# Nanobody changes at an acidic face of an acyl carrier protein

## The starting design and its placement

The target was an acyl carrier protein from Streptomycetaceae, and the binder was a 114-residue nanobody (VHH). The structures were computed, and every statement about binding rests on a prediction of interface quality, not on an experiment.

Target sequence: MTTSAPESTAQVVSSEEIRDMLLNLVASYLEQPVTDIRSDVKLLDYGLDSIFALTLCGDVEDEYGIEVKSTLAWDYPTIDAITGFLHEALSERV

Starting nanobody: QVQLVESGGGLVQAEGSLRLSCLVSGDITNILFMGWYRQAPGKQREFVARIYRNGNPFYADSVRGRFTISKDNSKKTLYLQMGSLQPEDTAVYYCRLRSRGTYWGQGTQVTVSS

Folding the sequences together gives this model.
């Protein structure tokens, strides 16, 4: 099989860009100002439900072109944790 | 259906300015953000700037302070004001709209000569 794919995506999405996207997605779902959302607070503490979790998964998949499990927000309970997971996953895809 | 049409590209001298426009046609609801991406010859497409529904922008480090993203909802138009342009900004610039799905424009060429 061809093995040339990793070199075609030399531009790795930064943790800062991922965190900014996630903060704004969560703020949009909760209809709150992004300044009220902390990246180190558990999403369950903001009242995350299954609809939010599925919506978050879909938005992450659409933005970054990867597949994530529907349990993403429980496996990685904070925006910081999801950022770390995505940054690592996207870096390995390079 | 939804279509994005970029305009405003062209040839400009280093340190010059350009304003890109992206006209959104069609009916679209629940826009999460719109943004600009660019692709230089021999490179991958890279993020430039985005603006969320609430009006908050985010910029790539390489353009922060030089570029300004904005939108005019009444005209269904996204803008990118590019200042202090350098040869490294030479690329095809693409408009992007994210809602339930994602939409891309056809791109507009920006060439910055030294």

Residues are numbered sequentially along each chain, not by an antibody convention.

The starting design sat against a helical, largely acidic surface. In CDR2, R50 formed salt bridges with target E17 and D20, hydrogen-bonded to the E17 backbone and lay against M21. Binder Y52 hydrogen-bonded to D20 and rested on M21 and N24, while F58 covered E17 and D20. CDR1 residue F33 also met M21.

In CDR3, R96 paired with target E63, and R98 with D59 and D62. The framework added a hydrogen bond from Y37 to E63 and contact between F47 and E17. Each step altered the current lead, the best design so far, and was compared with it.

## CDR2 and the charges of CDR3

Step 1 introduced P57I, and the variant was predicted to bind much more weakly. This CDR2 proline had no stable contact with the target, yet with isoleucine the nanobody could not be placed reliably. Proline restricts the backbone and may have held neighbouring F58 in position, but the contacts did not explain the loss.

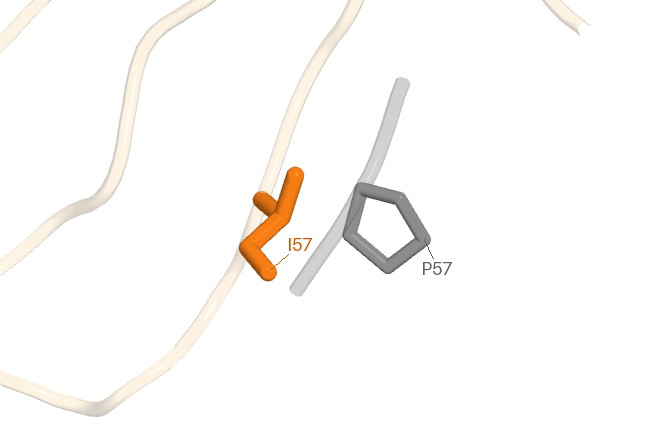
P57I, with no target residue near enough to draw; close-ups show old side chains in gray, new ones in orange and target residues in blue. Here and below, any dashes link polar atoms that lie close in one sampled model; only those that persist from model to model count as bonds in the text.

Step 2 combined Y52F and F58Y in CDR2 with T102S in CDR3, making binding far less likely by the model. Y52F removed the hydroxyl that bonded to target D20, F58Y added one beside E17 and D20, and T102 had made no lasting contact. No dependable pose emerged, and the changes could not be judged separately.

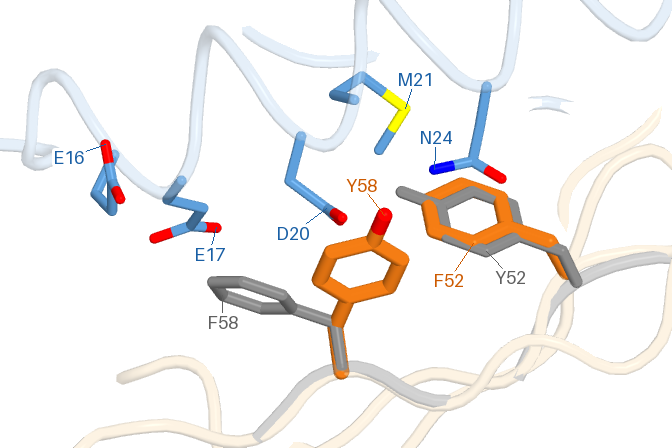
Y52F and F58Y laid onto the earlier pose, with target E17, D20, M21 and N24.

R96T, in step 3, weakened predicted binding. The CDR3 arginine had formed a salt bridge with target E63, and the threonine variant's placement was uncertain. A short, neutral side chain probably lacked both the reach and the charge to engage that carboxylate.

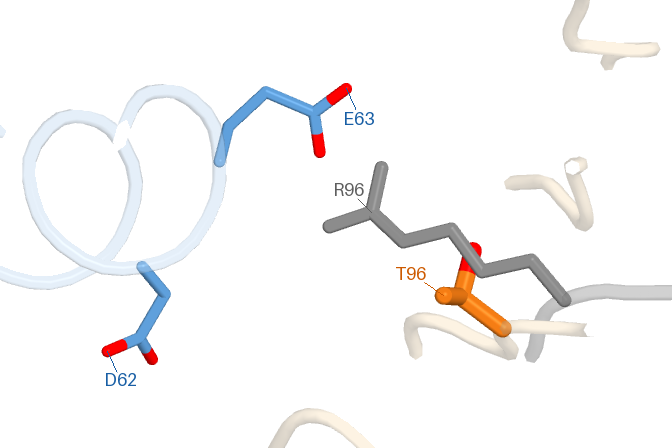
R96T beside target D62 and E63.

Step 4 made Y52F and F58Y alone, and predicted binding was much weaker, again without a settled pose. The loss in step 2 therefore did not require T102S. Either the missing hydroxyl near target D20, the added one near E17, or their combination could have been responsible.

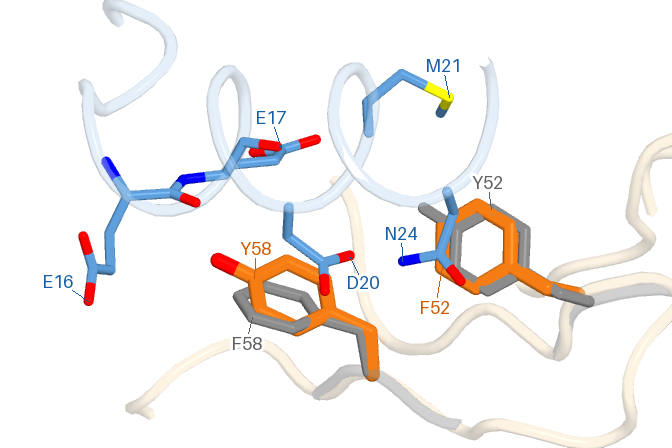
Y52F and F58Y overlaid on the earlier pose, near target E16, E17, D20, M21 and N24.

With F58Y, R98K and T102S in step 5, the nanobody was predicted to bind more tightly and became the current lead. Y58 kept the ring's contact with target E17 and D20 and added a hydrogen bond to the E17 backbone. K98 retained the salt bridge to D59 but not to D62, which now accepted a hydrogen bond from S102. The new polar contacts plausibly helped, although no single change could be credited.

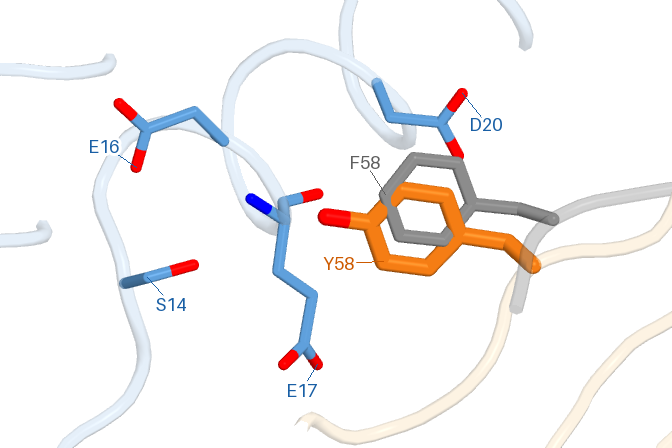
F58Y among target S14, E16, E17 and D20.

Step 6 paired Y52F with R100I, and the model made binding much less likely. In the current lead, Y52 bonded to target D20 and lay against N24, while CDR3 residue R100 only grazed D59. The variant found no reliable placement. It had lost a hydrogen-bond donor and a positive charge facing an acidic surface, and either might have mattered.

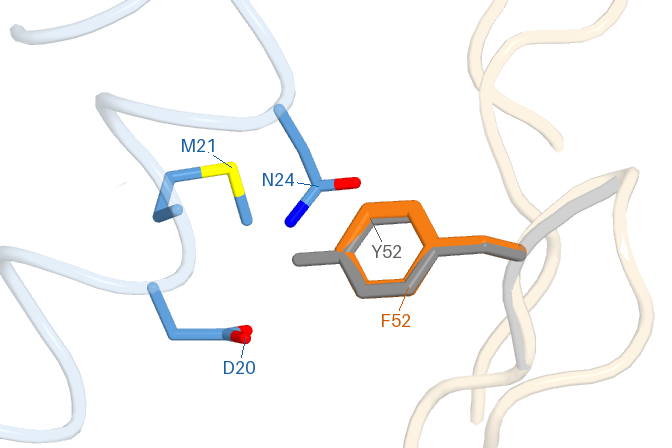
Y52F superimposed on the earlier pose, with target D20, M21 and N24.

## The rings around target D20 and M21

F33I and R100Y, in step 7, were predicted to weaken binding greatly. The CDR1 phenylalanine had rested on target M21, and branched isoleucine may have been a poor substitute for a flat ring against methionine. The charge of R100 near D59 was removed too, so the unresolved pose could not be assigned to one site.

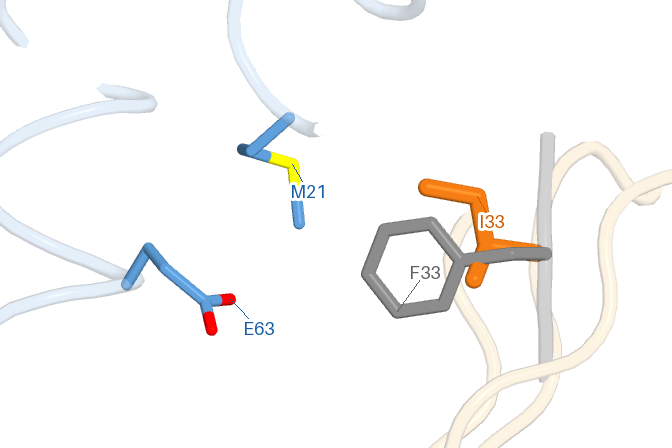
F33I laid onto the earlier pose, beside target M21 and E63.

Step 8 isolated Y52F, which was predicted to bind far more weakly. The change removed only the hydroxyl, leaving the ring that had contacted target N24, yet the complex became uncertain. In this background the hydrogen bond to D20 appeared essential, and its loss offered a common explanation for steps 2, 4 and 6.

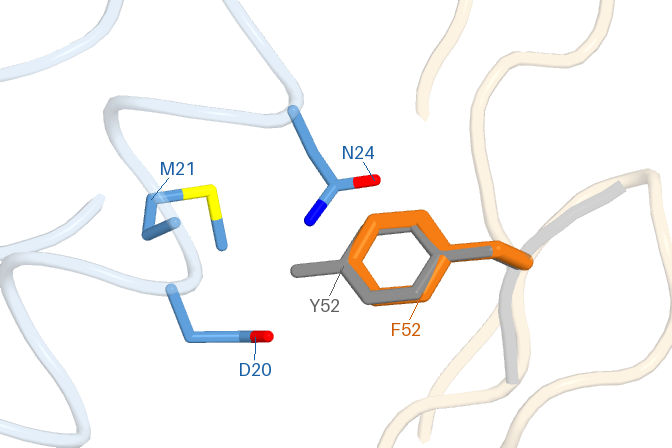
Y52F alone on the earlier pose, with target D20, M21 and N24.

Y58R followed in step 9 and was much less likely to bind, by the model. The tyrosine had covered target E17 and D20 and bonded to the E17 backbone, whereas the arginine variant had no well-defined position. A positive charge might seem suited to these acids, but a flexible chain apparently could not replace the ring's broad surface.

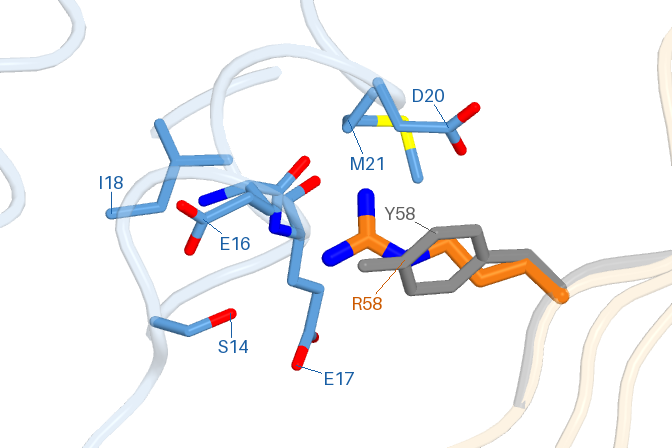
Y58R overlaid on the earlier pose, surrounded by target E16, E17, D20 and M21.

## CDR1 and CDR2 along the target helix

Step 10 combined L32A with Y52F, and the variant, predicted to bind more tightly, became the current lead. The pose shifted. CDR1 residue L32 had contacted target L25 and S28, whereas A32 sat against N24 and L25. F52 gave up the hydrogen bond to D20 but now lay across D20, M21 and N24.

Binder N30 gained contact with target S28 and E31, including a backbone hydrogen bond to S28. The framework contacts of Y37 with E63 and F47 with E17 were lost, as was the bond from R50 to the E17 backbone. Since Y52F alone had fared badly on the same lead, L32A made the difference. The smaller side chain probably allowed a new seating in which the hydroxyl at position 52 was dispensable.

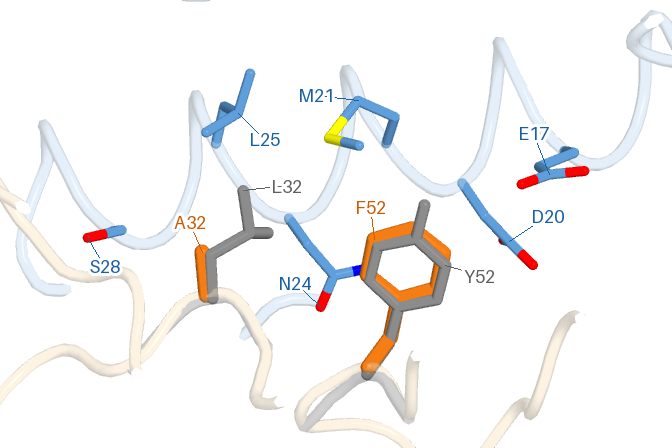
L32A and Y52F, with the old binder laid onto the new pose, near target D20, M21, N24, L25 and S28.

R53N, in step 11, tightened predicted binding and was carried forward. The CDR2 arginine had only brushed target N24, Q32 and P33, and asparagine kept just a marginal contact with N24. Shortening a flexible side chain with no salt-bridge partner may have helped, but the contacts gave no clear reason.

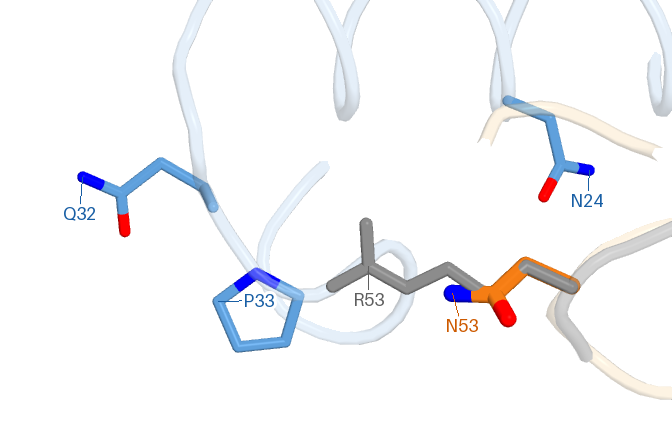
R53N near target N24, Q32 and P33.

Step 12 brought Y58R together with S99W, and binding became less likely by the model. In the shifted pose, Y58 covered target E17 and D20 and hydrogen-bonded to D20. R58 kept the E17 contact and formed a salt bridge with D20, but no longer lay against it. In CDR3, W99 only skimmed S28, as serine had. The result agreed with a preference for a ring at position 58, though the tryptophan may have contributed.

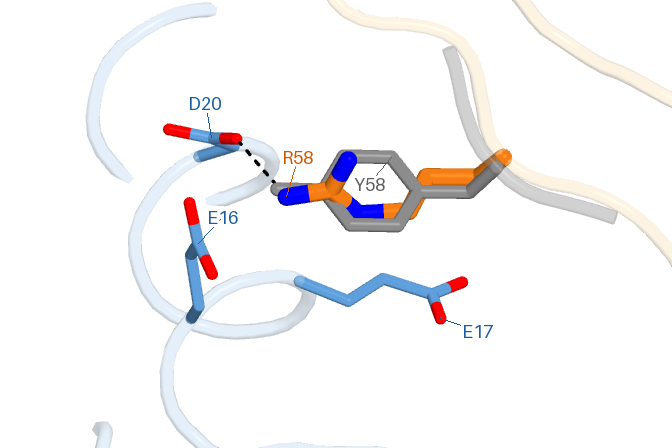
Y58R beside target E16, E17 and D20.

The reversion A32L, in step 13, was predicted to bind much more weakly. Alanine had fitted against target N24 and L25, and restoring leucine left no credible pose. This supported the reading of step 10: with phenylalanine at position 52, the nanobody seemed to need a small residue here to approach the helix.

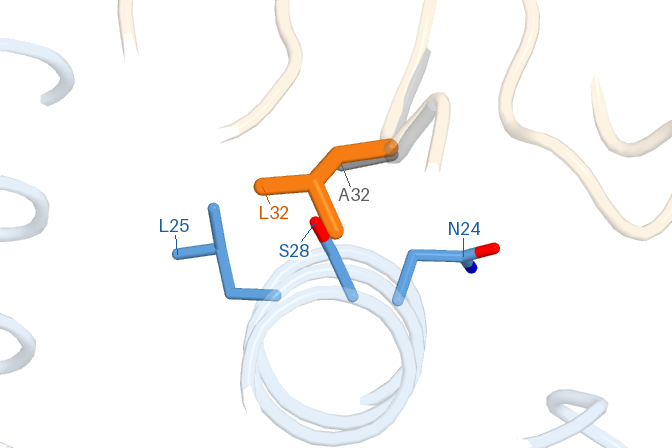
A32L placed on the earlier pose, against target N24, L25 and S28.

## The central contacts and their surroundings

Step 14 introduced F33H, F52L and K98R, and predicted binding fell sharply. Binder F33 had contacted target M21 and E63, F52 had spanned D20, M21 and N24, and K98 had lain against L25 while pairing with D59. The model could not place the variant with confidence. Replacing both phenylalanines around M21 was a plausible cause, but arginine, although present in the starting design, may have suited the shifted pose less well.

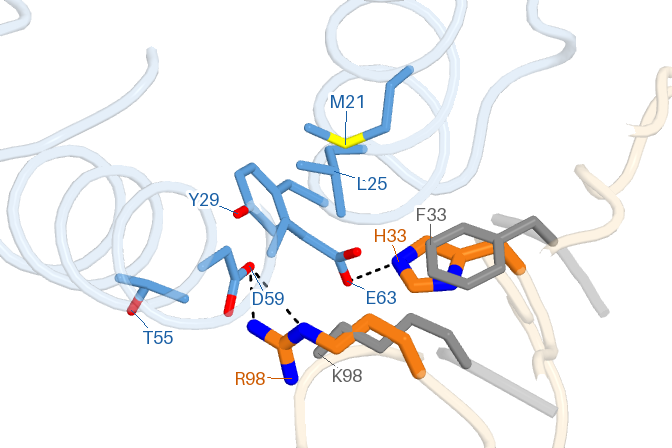
F33H and K98R with target M21, L25, Y29, D59 and E63.

N56S, Y59H and K98I, in step 15, made binding far less likely by the model, and no clear pose remained. In CDR2, N56 had hydrogen-bonded to target D20, while Y59 lay at the fringe near Q11. Isoleucine at CDR3 position 98 might still have met L25 but could not form the salt bridge to D59. Losing that charge, or shortening the donor to D20, could each have contributed.

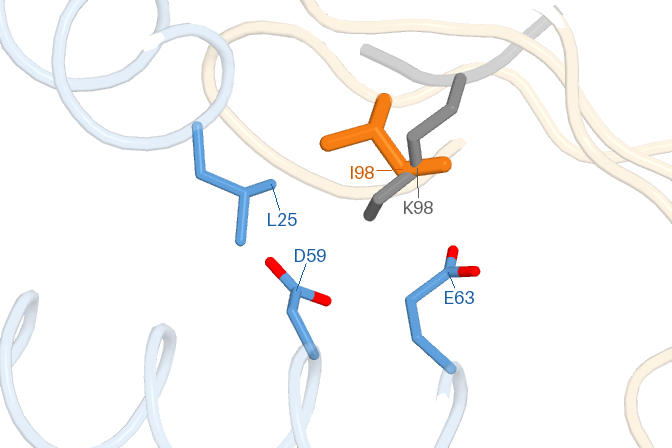
K98I near target L25, D59 and E63.

Step 16 made I28V in CDR1 and G101S in CDR3, leaving predicted binding essentially unchanged. Neither position held a persistent contact with the target before or after, which probably explained the tolerance. The current lead was kept.

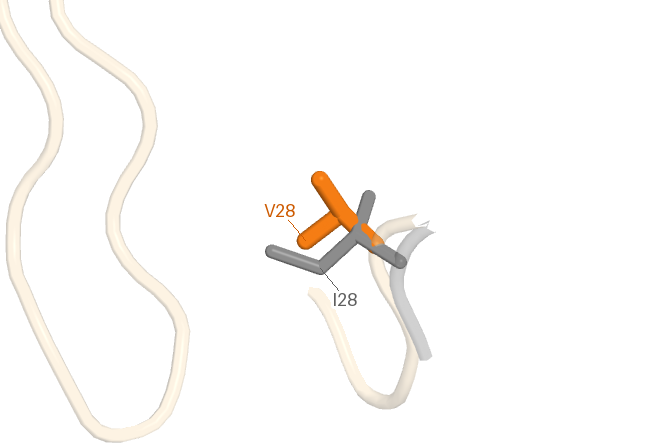
I28V, with no target residue close enough to be shown.

With Y58A in step 17, the nanobody was predicted to bind far more weakly. Alanine still touched target E17 but lost both the hydrogen bond and the close contact with D20. As the only change, it indicated that the tyrosine side chain was a major support of the modelled interface.

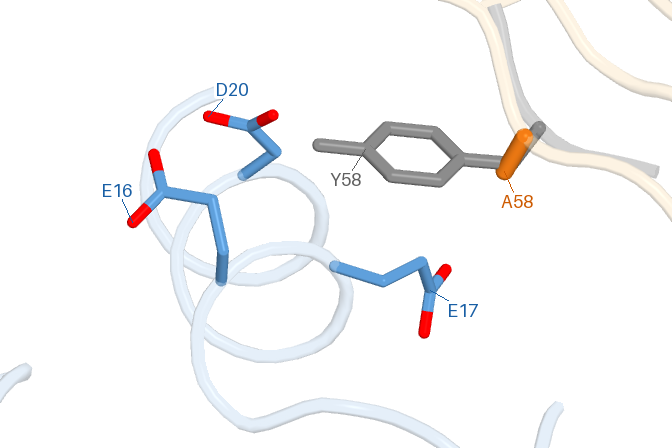
Y58A next to target E16, E17 and D20.

## The resulting interface

The best design came from step 11 and carried L32A, Y52F, R53N, F58Y, R98K and T102S. It was predicted to bind much more tightly than the starting design, with a confidently modelled interface.

Final nanobody: QVQLVESGGGLVQAEGSLRLSCLVSGDITNIAFMGWYRQAPGKQREFVARIFNNGNPYYADSVRGRFTISKDNSKKTLYLQMGSLQPEDTAVYYCRLKSRGSYWGQGTQVTVSS

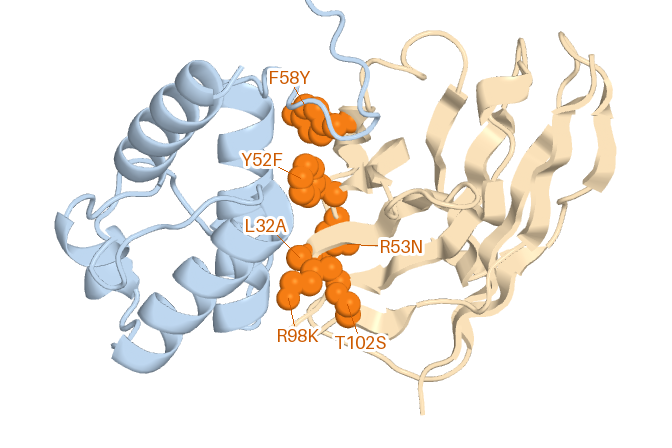
The whole final complex, with the target in pale blue, the binder in pale orange and side chains differing from the start as orange spheres.

The predictions favored aromatic rings along the target helix from E17 to N24: F33 and F52 around M21, and Y58 over E17 and D20. Position 52 accepted phenylalanine only alongside a small residue at 32, where alanine met N24 and L25. Binder N56 and Y58 supplied hydrogen bonds to D20, and asparagine was preferred to arginine at 53.

The favored design also set positive side chains against the target's acids: R50 with E17 and E63, R96 with E63, and K98 with D59. At the edges, the backbones of binder N30 and D61 bonded to target S28 and Q11, and R100 bonded to the Y29 backbone. Of these charged and edge positions, only 96 was changed alone.

The predictions argued against leucine at 32 with F52, arginine or alanine at 58, threonine at 96 and isoleucine in place of P57. Replacing F33 or removing the charge at 98 or 100 was also disfavored, though only in combination with other changes.